Side-chain changes in a nanobody against ARAD1C25916p

The target was ARAD1C25916p from Saccharomycetales.

Target sequence: MTNDLQYQFSVTVPFETSRQANIALKSLDPDPELKPDQLNKVLSVKGNDLCATFSAVTDRTLRVGVNSFFDNLNLVVECMDQLDTVRG

Starting nanobody (both chains numbered sequentially, not by an antibody scheme): QVQLQESGGGLVQPGGSLRLSCAASGRISRLYLMSWFRQAPGKEREFVAVAGLRLEATFYADSVQGRFTVSRDDAKNTVYLQMNSLKPEDTAVYYCAIARGLDFDGPGAYWGQGTQVTVSA

Backbone model:
């Protein structure tokens, strides 16, 4: 019996420009799926918006995946809200 | 440091409607999501709906899909829950909450005191 990814959540994150949205995509997308049969994350850019869709086998797995994304997104957004700071 | 003030609860007949409001004050991150939860007597608190404050995210529990609608007014830092076609099963204390992402059980989450909704003939 294959796992169902029945728990889904989507969020659309607006940026000021498509360039910013694409930088965010590149920063957030490269994480390899640790357990792809338990959590699937799809990121894309549409216009100025970063679109993220999560699918997971359980509500807990969904929440963990979404919250990890928001932690990383917070770092990206903070960087863009300040003067561009080179990261070491 | 965030305070939430809920309003709009009350007694309503089955098939009726109510609109709940939750106003947030204090410093609010652009990455916060605002959500409605409810707790009926003797039951666990359950998720009802989520809205993004500055993000577009909406999601509804299966039991309320098609009947409840979330909306927001970012200028007022307020989230609304429009509840239509109310049923006795919707009777509960309704809480609004705000957190980054879906981390409503964590230490960074803020919760209102709740507002009672009662649906009875």
């Amino acid at each position: 019996m294959t796992n169902d990814l029945q728990y889904q959540f989507s969020v659309t994150v607006p940026f000021e420009t498509s360039r910013q949205a694409n930088i965010a995509l590149k920063s957030l997308d490269p994480d390899p799926e640790l357990k792809p049969d338990q959590l699937n994350k799809v990121l894309s850019v549409k216009g100025n918006d970063l679109c993220a869709t999560f699918s997971a086998v359980t509500d807990r797995t969904l929440r963990v995946g979404v919250n990890s994304f928001f932690d990383n997104l917070n770092l990206v957004v903070e960087c863009m809200d300040q003067l561009d700071t080179v990261r070491g | 440091q965030v305070q939430l003030q809920e309003s709009g609860g009350g007694l309503v007949q089955p098939g009726g409607s109510l609109r709940l409001s939750c106003a947030a004050s204090g410093r609010i991150s652009r990455l916060y999501l605002m959500s409605w939860f409810r707790q009926a007597p003797g039951k666990e608190r359950e998720f009802v709906a989520v809205a993004g404050l500055r993000l577009e995210a909406t999601f509804y529990a299966d039991s309320v899909q098609g009947r409840f609608t979330v909306s927001r007014d970012d200028a007022k830092n307020t989230v609304y829950l429009q509840m239509n076609s109310l049923k006795p099963e919707d009777t509960a204390v309704y809480y609004c909450a705000i957190a980054r992402g879906l981390d409503f059980d964590g230490p960074g989450a803020y919760w209102g005191q709740g507002t009672q909704v009662t649906v009875s003939a």

All structures and effects described here were predicted by computation, and none was measured in the laboratory.

1. The first mutant was Val50Thr/Leu102Asn. Val50 in CDR2 grazed target Phe9, while Leu102 in CDR3 lay against target Phe9, Arg63 and Val66, its backbone hydrogen-bonded to Asn67. The pair was expected to reduce affinity sharply. No reliable binding mode emerged, perhaps because a polar amide replaced leucine poorly on a largely nonpolar patch.

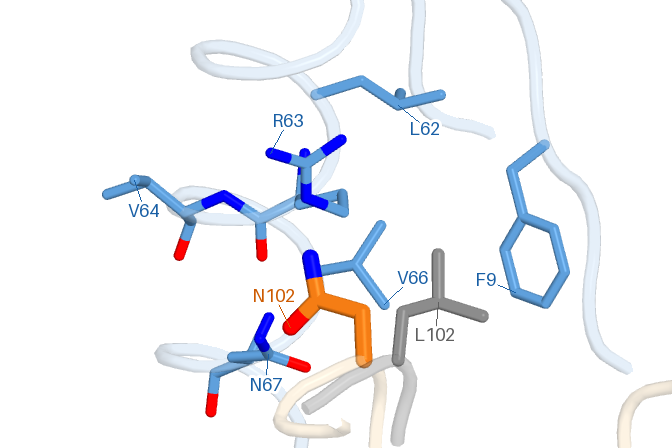
Leu102Asn overlaid on the parent pose near target Phe9, Arg63 and Val66, with the old side chain gray, the new one orange and the target blue. Only one of the repeated predictions is pictured each time, with dashes for its possible hydrogen bonds; the text follows the consensus of the predictions, so the two can differ.

2. In Arg30Tyr/Ala57Thr/Leu102Ser, Leu102 was replaced along with CDR1 Arg30, which touched target Val77 and hydrogen-bonded to the Pro14 backbone, and CDR2 Ala57, which rested on target Phe9 and Val11. The predicted effect was strongly negative. The complex could not be modelled with confidence; serine probably covered too little of leucine's patch, though any of the changes could have contributed.

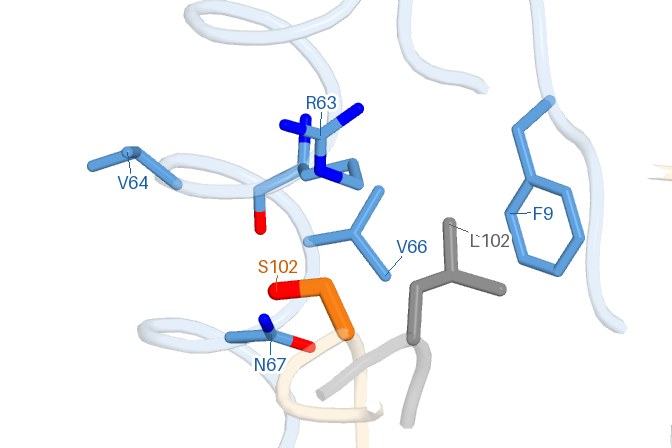
Leu102Ser on the parent pose, near target Phe9, Arg63 and Val66.

3. Leu55Tyr/Leu102Thr altered both Leu102 and CDR2 Leu55, which nestled among target Val11, Val13 and Phe70. The modelled interaction became much weaker. The nanobody adopted a different pose, with Tyr55 against target Asp71 and Leu75, and Thr102 hydrogen-bonded to target Glu78 and touching Gln82 and Leu83. The leucines had apparently helped fix the original orientation.

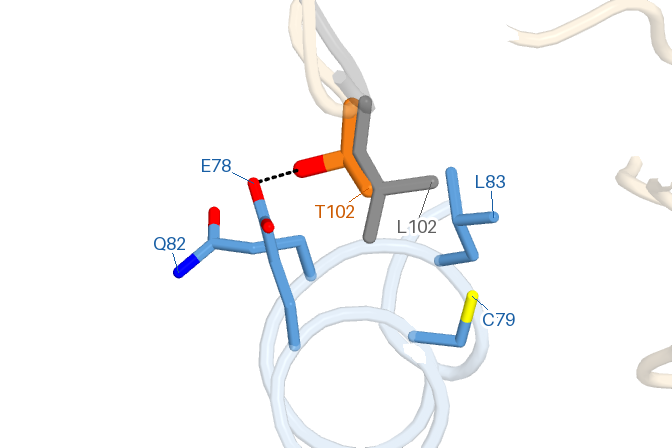
Leu102Thr near target Glu78, Gln82 and Leu83, with the parent overlaid on the new pose.

4. Leu31Met/Leu55Thr paired another change at Leu55 with one at CDR1 Leu31, which contacted target Phe70, Leu73 and Asn74. This was expected to hurt. In a shifted pose, Met31 reached target Val13, Leu73 and Val77, but Thr55 made no lasting contact. Arg30 also left target Val77, and Ala57 left Val11. Threonine was probably too short and polar for leucine's site.

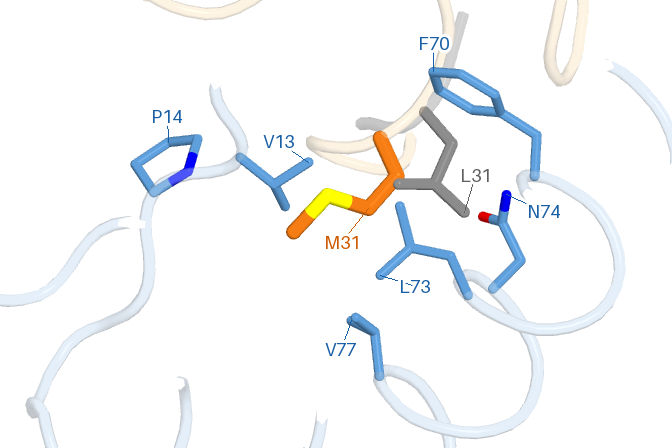
Leu31Met beside target Val13, Leu73 and Val77.

5. Leu31Asp/Leu55Asn put polar groups in place of the same two leucines, both neighbors of target Phe70. The mutant was predicted to be very harmful. The pose changed, and neither new residue held on to the target. Burying a carboxylate or amide against hydrocarbon costs hydration, which likely disfavored the original fit.

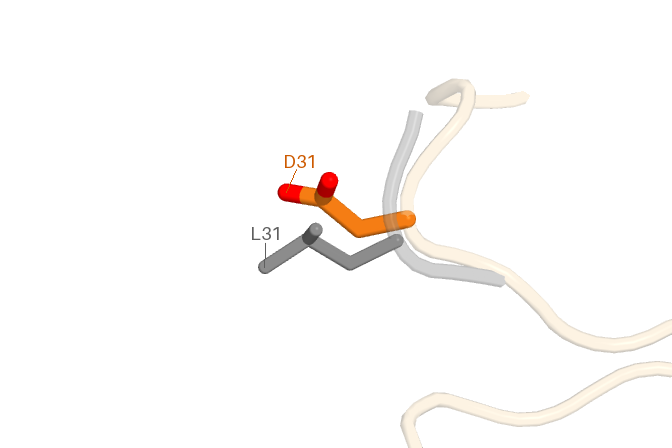
Leu31Asp with the parent overlaid on the new pose and no target residue close enough to draw.

6. Arg30Asn/Leu33Ala/Arg100Phe changed three contact residues. Arg30 met target Pro14 and Val77, CDR1 Leu33 touched target Phe70, and CDR3 Arg100 lay along target Phe70 and Asn74 while forming a salt bridge with Asp71. A large loss of affinity was expected. No dependable pose was found, possibly because hydrophobic packing and polar bonds were removed together.

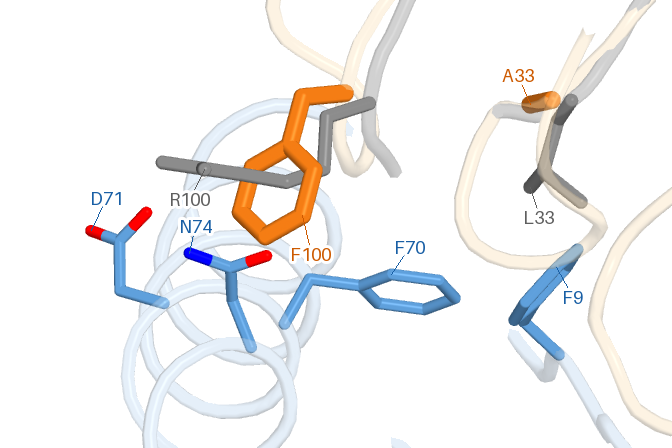
Arg100Phe and Leu33Ala on the parent pose, near target Phe70, Asp71 and Asn74.

7. Arg100Ser/Gly101Asn replaced that salt-bridging arginine and its CDR3 neighbor, which only brushed target Asn67 and Phe70. The pair was expected to enhance affinity and became the parent sequence. Asn101 rested on target Asn67 and hydrogen-bonded to Asp71, while the Ser100 backbone bonded to target Asn74. Binder Phe59 gained contact with target Leu62, although Leu102 left target Phe9 and Asp103 lost its backbone bond to target Asn67. The new amide plausibly took over from arginine as the partner of Asp71.

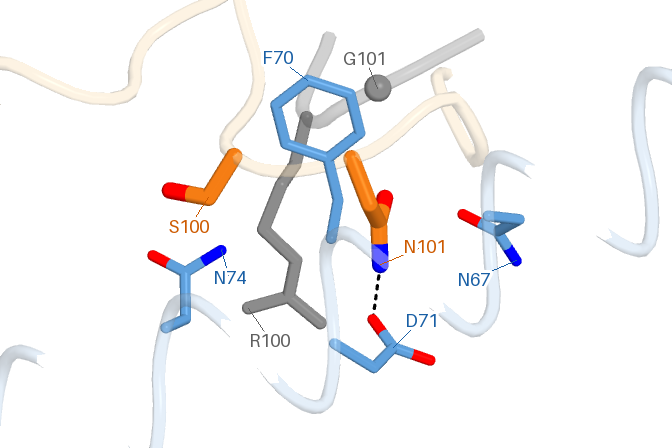
Arg100Ser and Gly101Asn beside target Asn67, Asp71 and Asn74.

8. Leu33Ser/Asn101Ala/Asp103Leu changed the residue on target Phe70, the new partner of target Asp71, and a CDR3 aspartate that now scarcely met target Asn67. The predicted effect was severely negative. The nanobody had no well-defined placement. Alanine could not supply the amide's hydrogen bond, and serine probably offered Phe70 little surface.

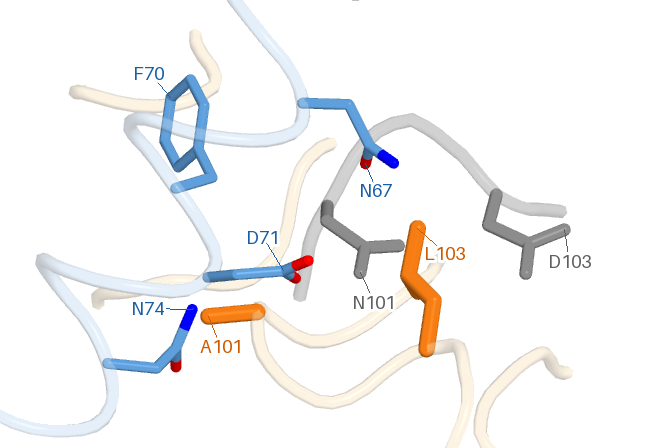
Asn101Ala and Asp103Leu on the parent pose, near target Asn67 and Asp71.

9. In Leu33Ile/Ser100Gln, the old residues touched target Phe70 and, through the backbone, Asn74, respectively. The changes were expected to hurt considerably. No convincing complex formed. Isoleucine branches nearer the backbone than leucine and may have fitted badly, but the contacts did not explain so large an effect.

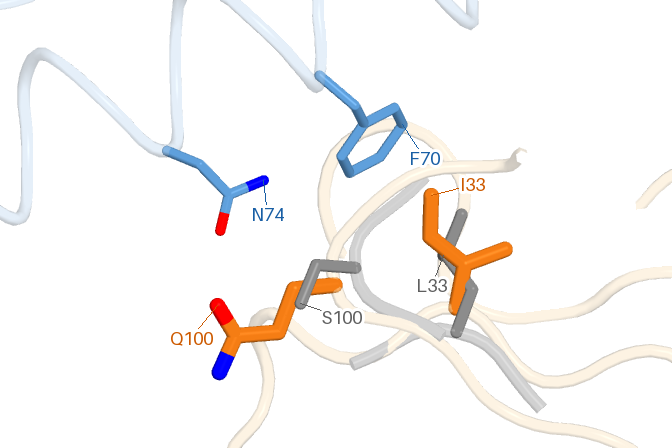
Ser100Gln and Leu33Ile on the parent pose, near target Phe70 and Asn74.

10. Glu56Val/Asn101Ser involved CDR2 Glu56, which touched target strand residue Thr12 and shared a backbone hydrogen bond with it, and Asn101, which met target Asn67 and Asp71. The modelled interaction weakened greatly. The pose was left uncertain. Serine may have been too short to reach Asp71, and valine may have disturbed the backbone pairing.

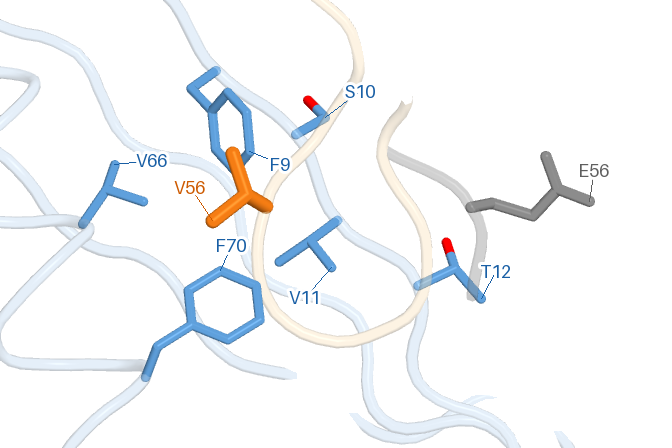
Glu56Val on the parent pose, near target Ser10, Val11 and Thr12.

11. Leu33Phe/Asn101Ser combined the same shortening of Asp71's partner with a ring in place of the leucine on target Phe70. It was predicted to be highly harmful, and no credible pose resulted. The shared Ser101 was a suspect, although Phe33 could also have crowded the interface.

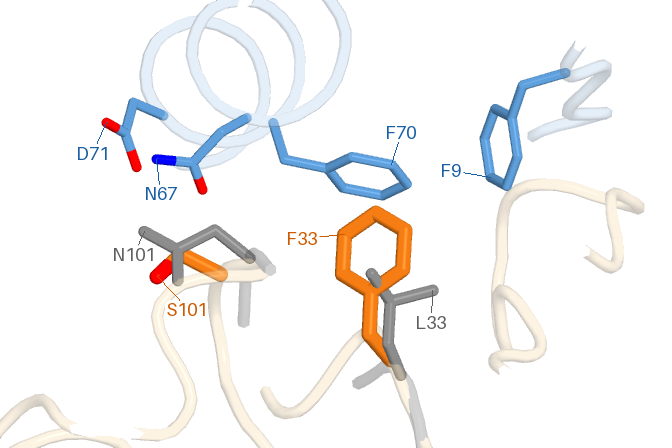
Asn101Ser and Leu33Phe on the parent pose, near target Asn67, Phe70 and Asp71.

12. Leu31Thr/Phe59Tyr changed Leu31, then against target Leu73, Asn74 and Val77, and CDR2 Phe59, against target Phe9 and Leu62. The predicted effect was positive, and this mutant became the parent sequence. Thr31 kept Leu73 and hydrogen-bonded to Asn74. Tyr59 kept the ring's contacts, touched target Gln8 and hydrogen-bonded to target Asp59, while framework Phe47 gained target Arg63. Each hydroxyl seemed to add a polar partner while preserving useful packing.

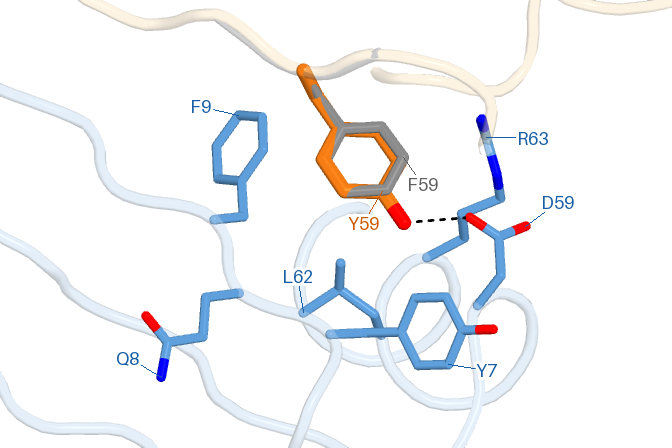
Phe59Tyr beside target Gln8, Phe9, Asp59 and Leu62.

13. Leu55Ser/Thr58Tyr replaced the leucine among target Val11, Val13 and Phe70, and a CDR2 threonine at the margin of target Phe9 and Ser10. Affinity was expected to fall steeply. Ser55 retained only Val13, Tyr58 remained marginal, and binder Phe47 lost target Arg63. The likeliest cause was an underfilled hydrophobic site at position 55.

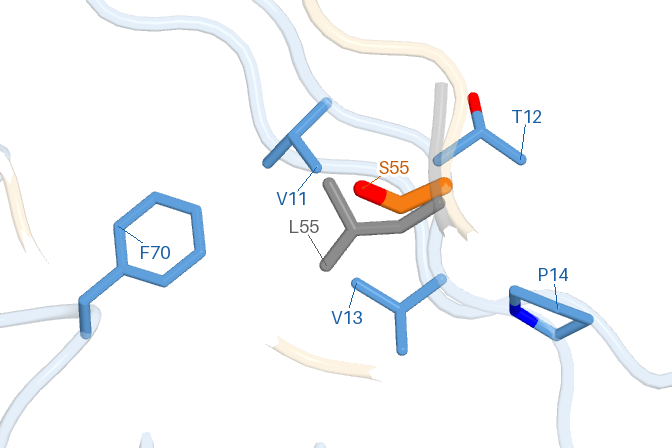
Leu55Ser near target Val11, Val13 and Phe70.

14. Tyr59Lys/Asp103Glu removed the ring that contacted target Gln8, Phe9, Asp59 and Leu62, and lengthened an aspartate with little hold on target Asn67. The modelled interaction became far weaker, with no trustworthy pose. Lysine might in principle have paired with target Asp59, but probably could not replace the broad aromatic surface.

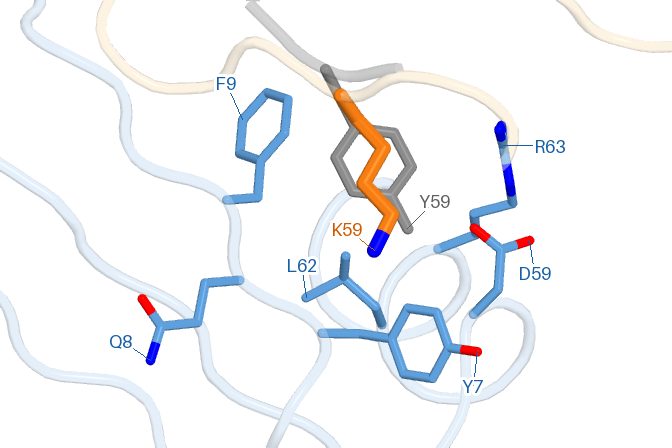
Tyr59Lys on the parent pose, near target Phe9, Asp59 and Leu62.

15. Ser29Phe/Met34Val/Ser100Arg changed two CDR1 residues without persistent target contacts, plus the serine whose backbone bonded to target Asn74. The combination was predicted to be helpful and was kept as the parent sequence. Arg100 preserved that bond, added packing and another hydrogen bond to Asn74, and formed a salt bridge with target Glu78 rather than its original partner, Asp71. Thr31 also settled against Asn74. Phe29 merely skimmed Glu78 and Val34 made no stable contact, so arginine was the most plausible contributor, though it was not isolated.

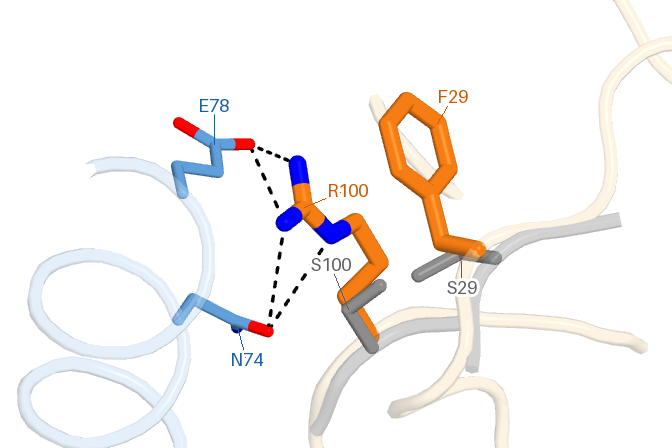
Ser100Arg and Ser29Phe near target Asn74 and Glu78.

16. Glu56Tyr/Leu102Tyr placed rings at the residue backbone-paired with target Thr12 and at the leucine that lay on target Arg63 and Val66 and bonded to Asn67. This was expected to hurt badly. No secure binding mode was obtained. Tyrosine may have been too bulky at position 102, where smaller polar residues had also fared poorly.

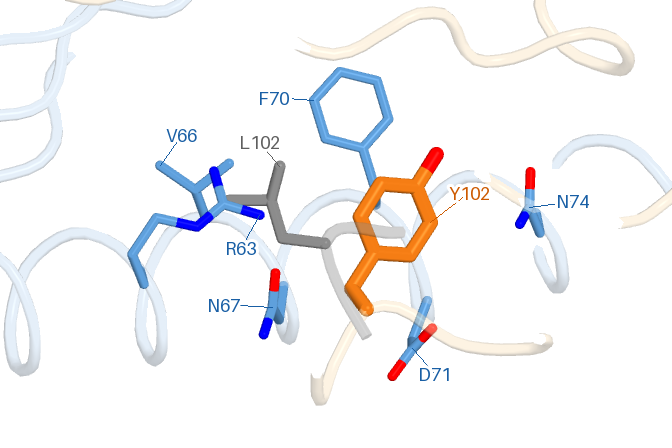
Leu102Tyr near target Arg63, Val66 and Asn67.

17. Thr31Leu/Tyr59Phe restored two starting residues in place of those hydrogen-bonded to target Asn74 and Asp59. The reversal was expected to reduce affinity. Leu31 contacted target Leu73, Asn74 and Val77, and Phe59 contacted target Gln8, Phe9 and Leu62, but both hydrogen bonds vanished, as did the contact of binder Phe47 with target Arg63. This supported the value of the two hydroxyl-bearing residues as a pair.

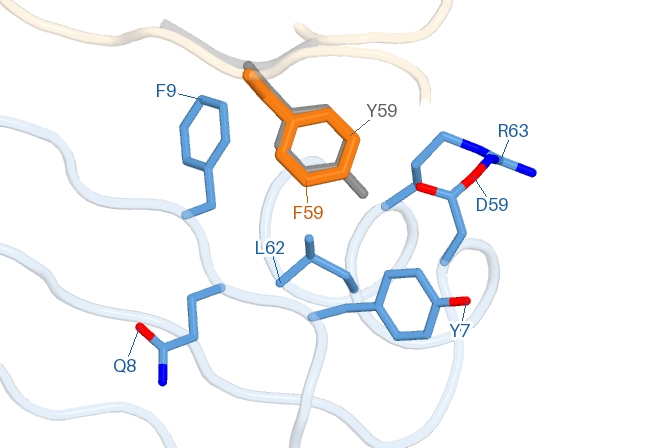
Tyr59Phe beside target Phe9, Asp59 and Leu62.

18. Leu55Ser/Arg100Pro changed the leucine on target Val11, Val13 and Phe70 together with the arginine engaging target Asn74 and Glu78. A strongly negative effect was predicted, and the pose was unresolved. Besides the likely loss of packing at position 55, proline removed a charge and a backbone NH and may have distorted CDR3.

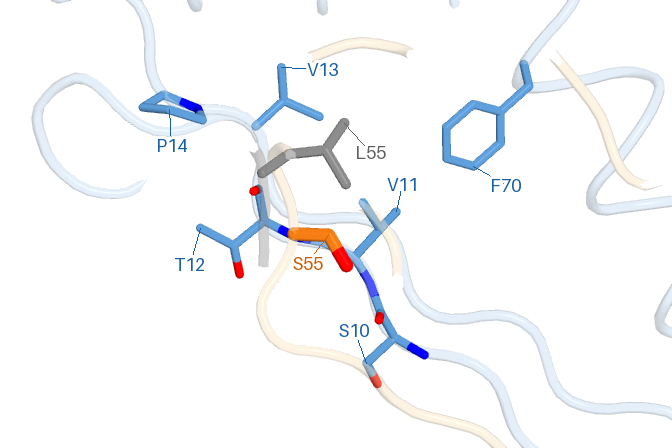
Leu55Ser on the parent pose, near target Val11, Val13 and Phe70.

19. Thr31Phe/Val50Leu enlarged the threonine on target Leu73 and Asn74 and the valine at the edge of target Phe9. The mutant was predicted to be very harmful. Phe31 lay on target Val13 and Val77 instead, and Leu50 pressed against Phe9. Binder Tyr59 exchanged its bond to target Asp59 for one to the Ser10 backbone, Arg30 lost target Val77, and Phe47 lost target Arg63. The added bulk apparently displaced better contacts.

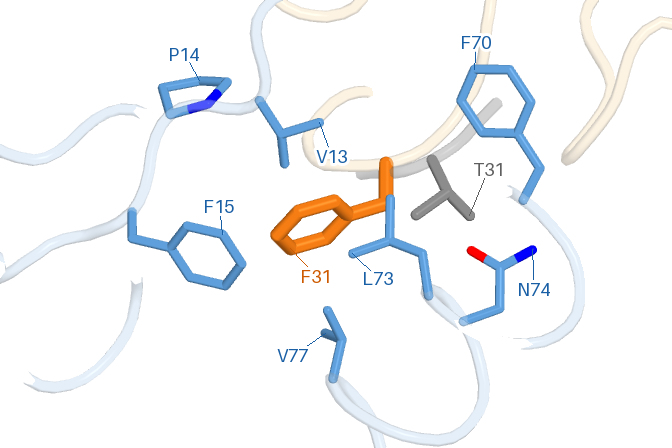
Thr31Phe among target Val13, Leu73, Asn74 and Val77.

The best design was mutant 15, carrying Ser29Phe/Leu31Thr/Met34Val/Phe59Tyr/Gly101Asn relative to the start. Its interface was modelled with confidence, and its predicted interaction was much stronger than that of the starting nanobody.

Final sequence: QVQLQESGGGLVQPGGSLRLSCAASGRIFRTYLVSWFRQAPGKEREFVAVAGLRLEATYYADSVQGRFTVSRDDAKNTVYLQMNSLKPEDTAVYYCAIARNLDFDGPGAYWGQGTQVTVSA

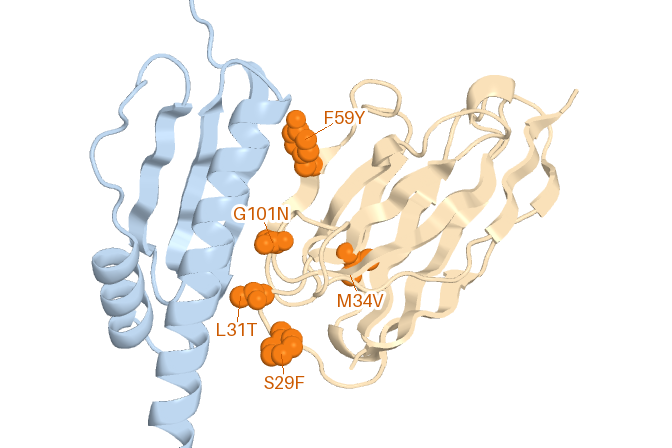
The final complex, with the target pale blue, the nanobody pale orange and side chains that differ from the start as orange spheres.

The predictions favored a binder that covered the nonpolar surface between the target's strand and helix with closely fitting side chains: Leu55 on target Val11, Val13 and Phe70, Leu33 on Phe70, Ala57 on Phe9 and Val11, and Leu102 on Arg63 and Val66. Binder Glu56 added backbone pairing with target Thr12, and Phe47 rested on target Arg63.

Around this core, they favored hydrogen-bond donors and positive charges. Binder Tyr59 combined a ring on target Phe9 and Leu62 with a bond to target Asp59. Thr31 and Arg100 engaged target Asn74, Asn101 reached target Asp71, and Arg100 and Arg30 formed salt bridges with target Glu78 and Asp81, respectively.

The predictions argued against replacing the binder's leucines at 33, 55 and 102, shortening Asn101, giving up the ring at 59, or placing a ring or carboxylate at 31. Because every mutant combined changes, these preferences remained inferences, best supported where several mutants agreed.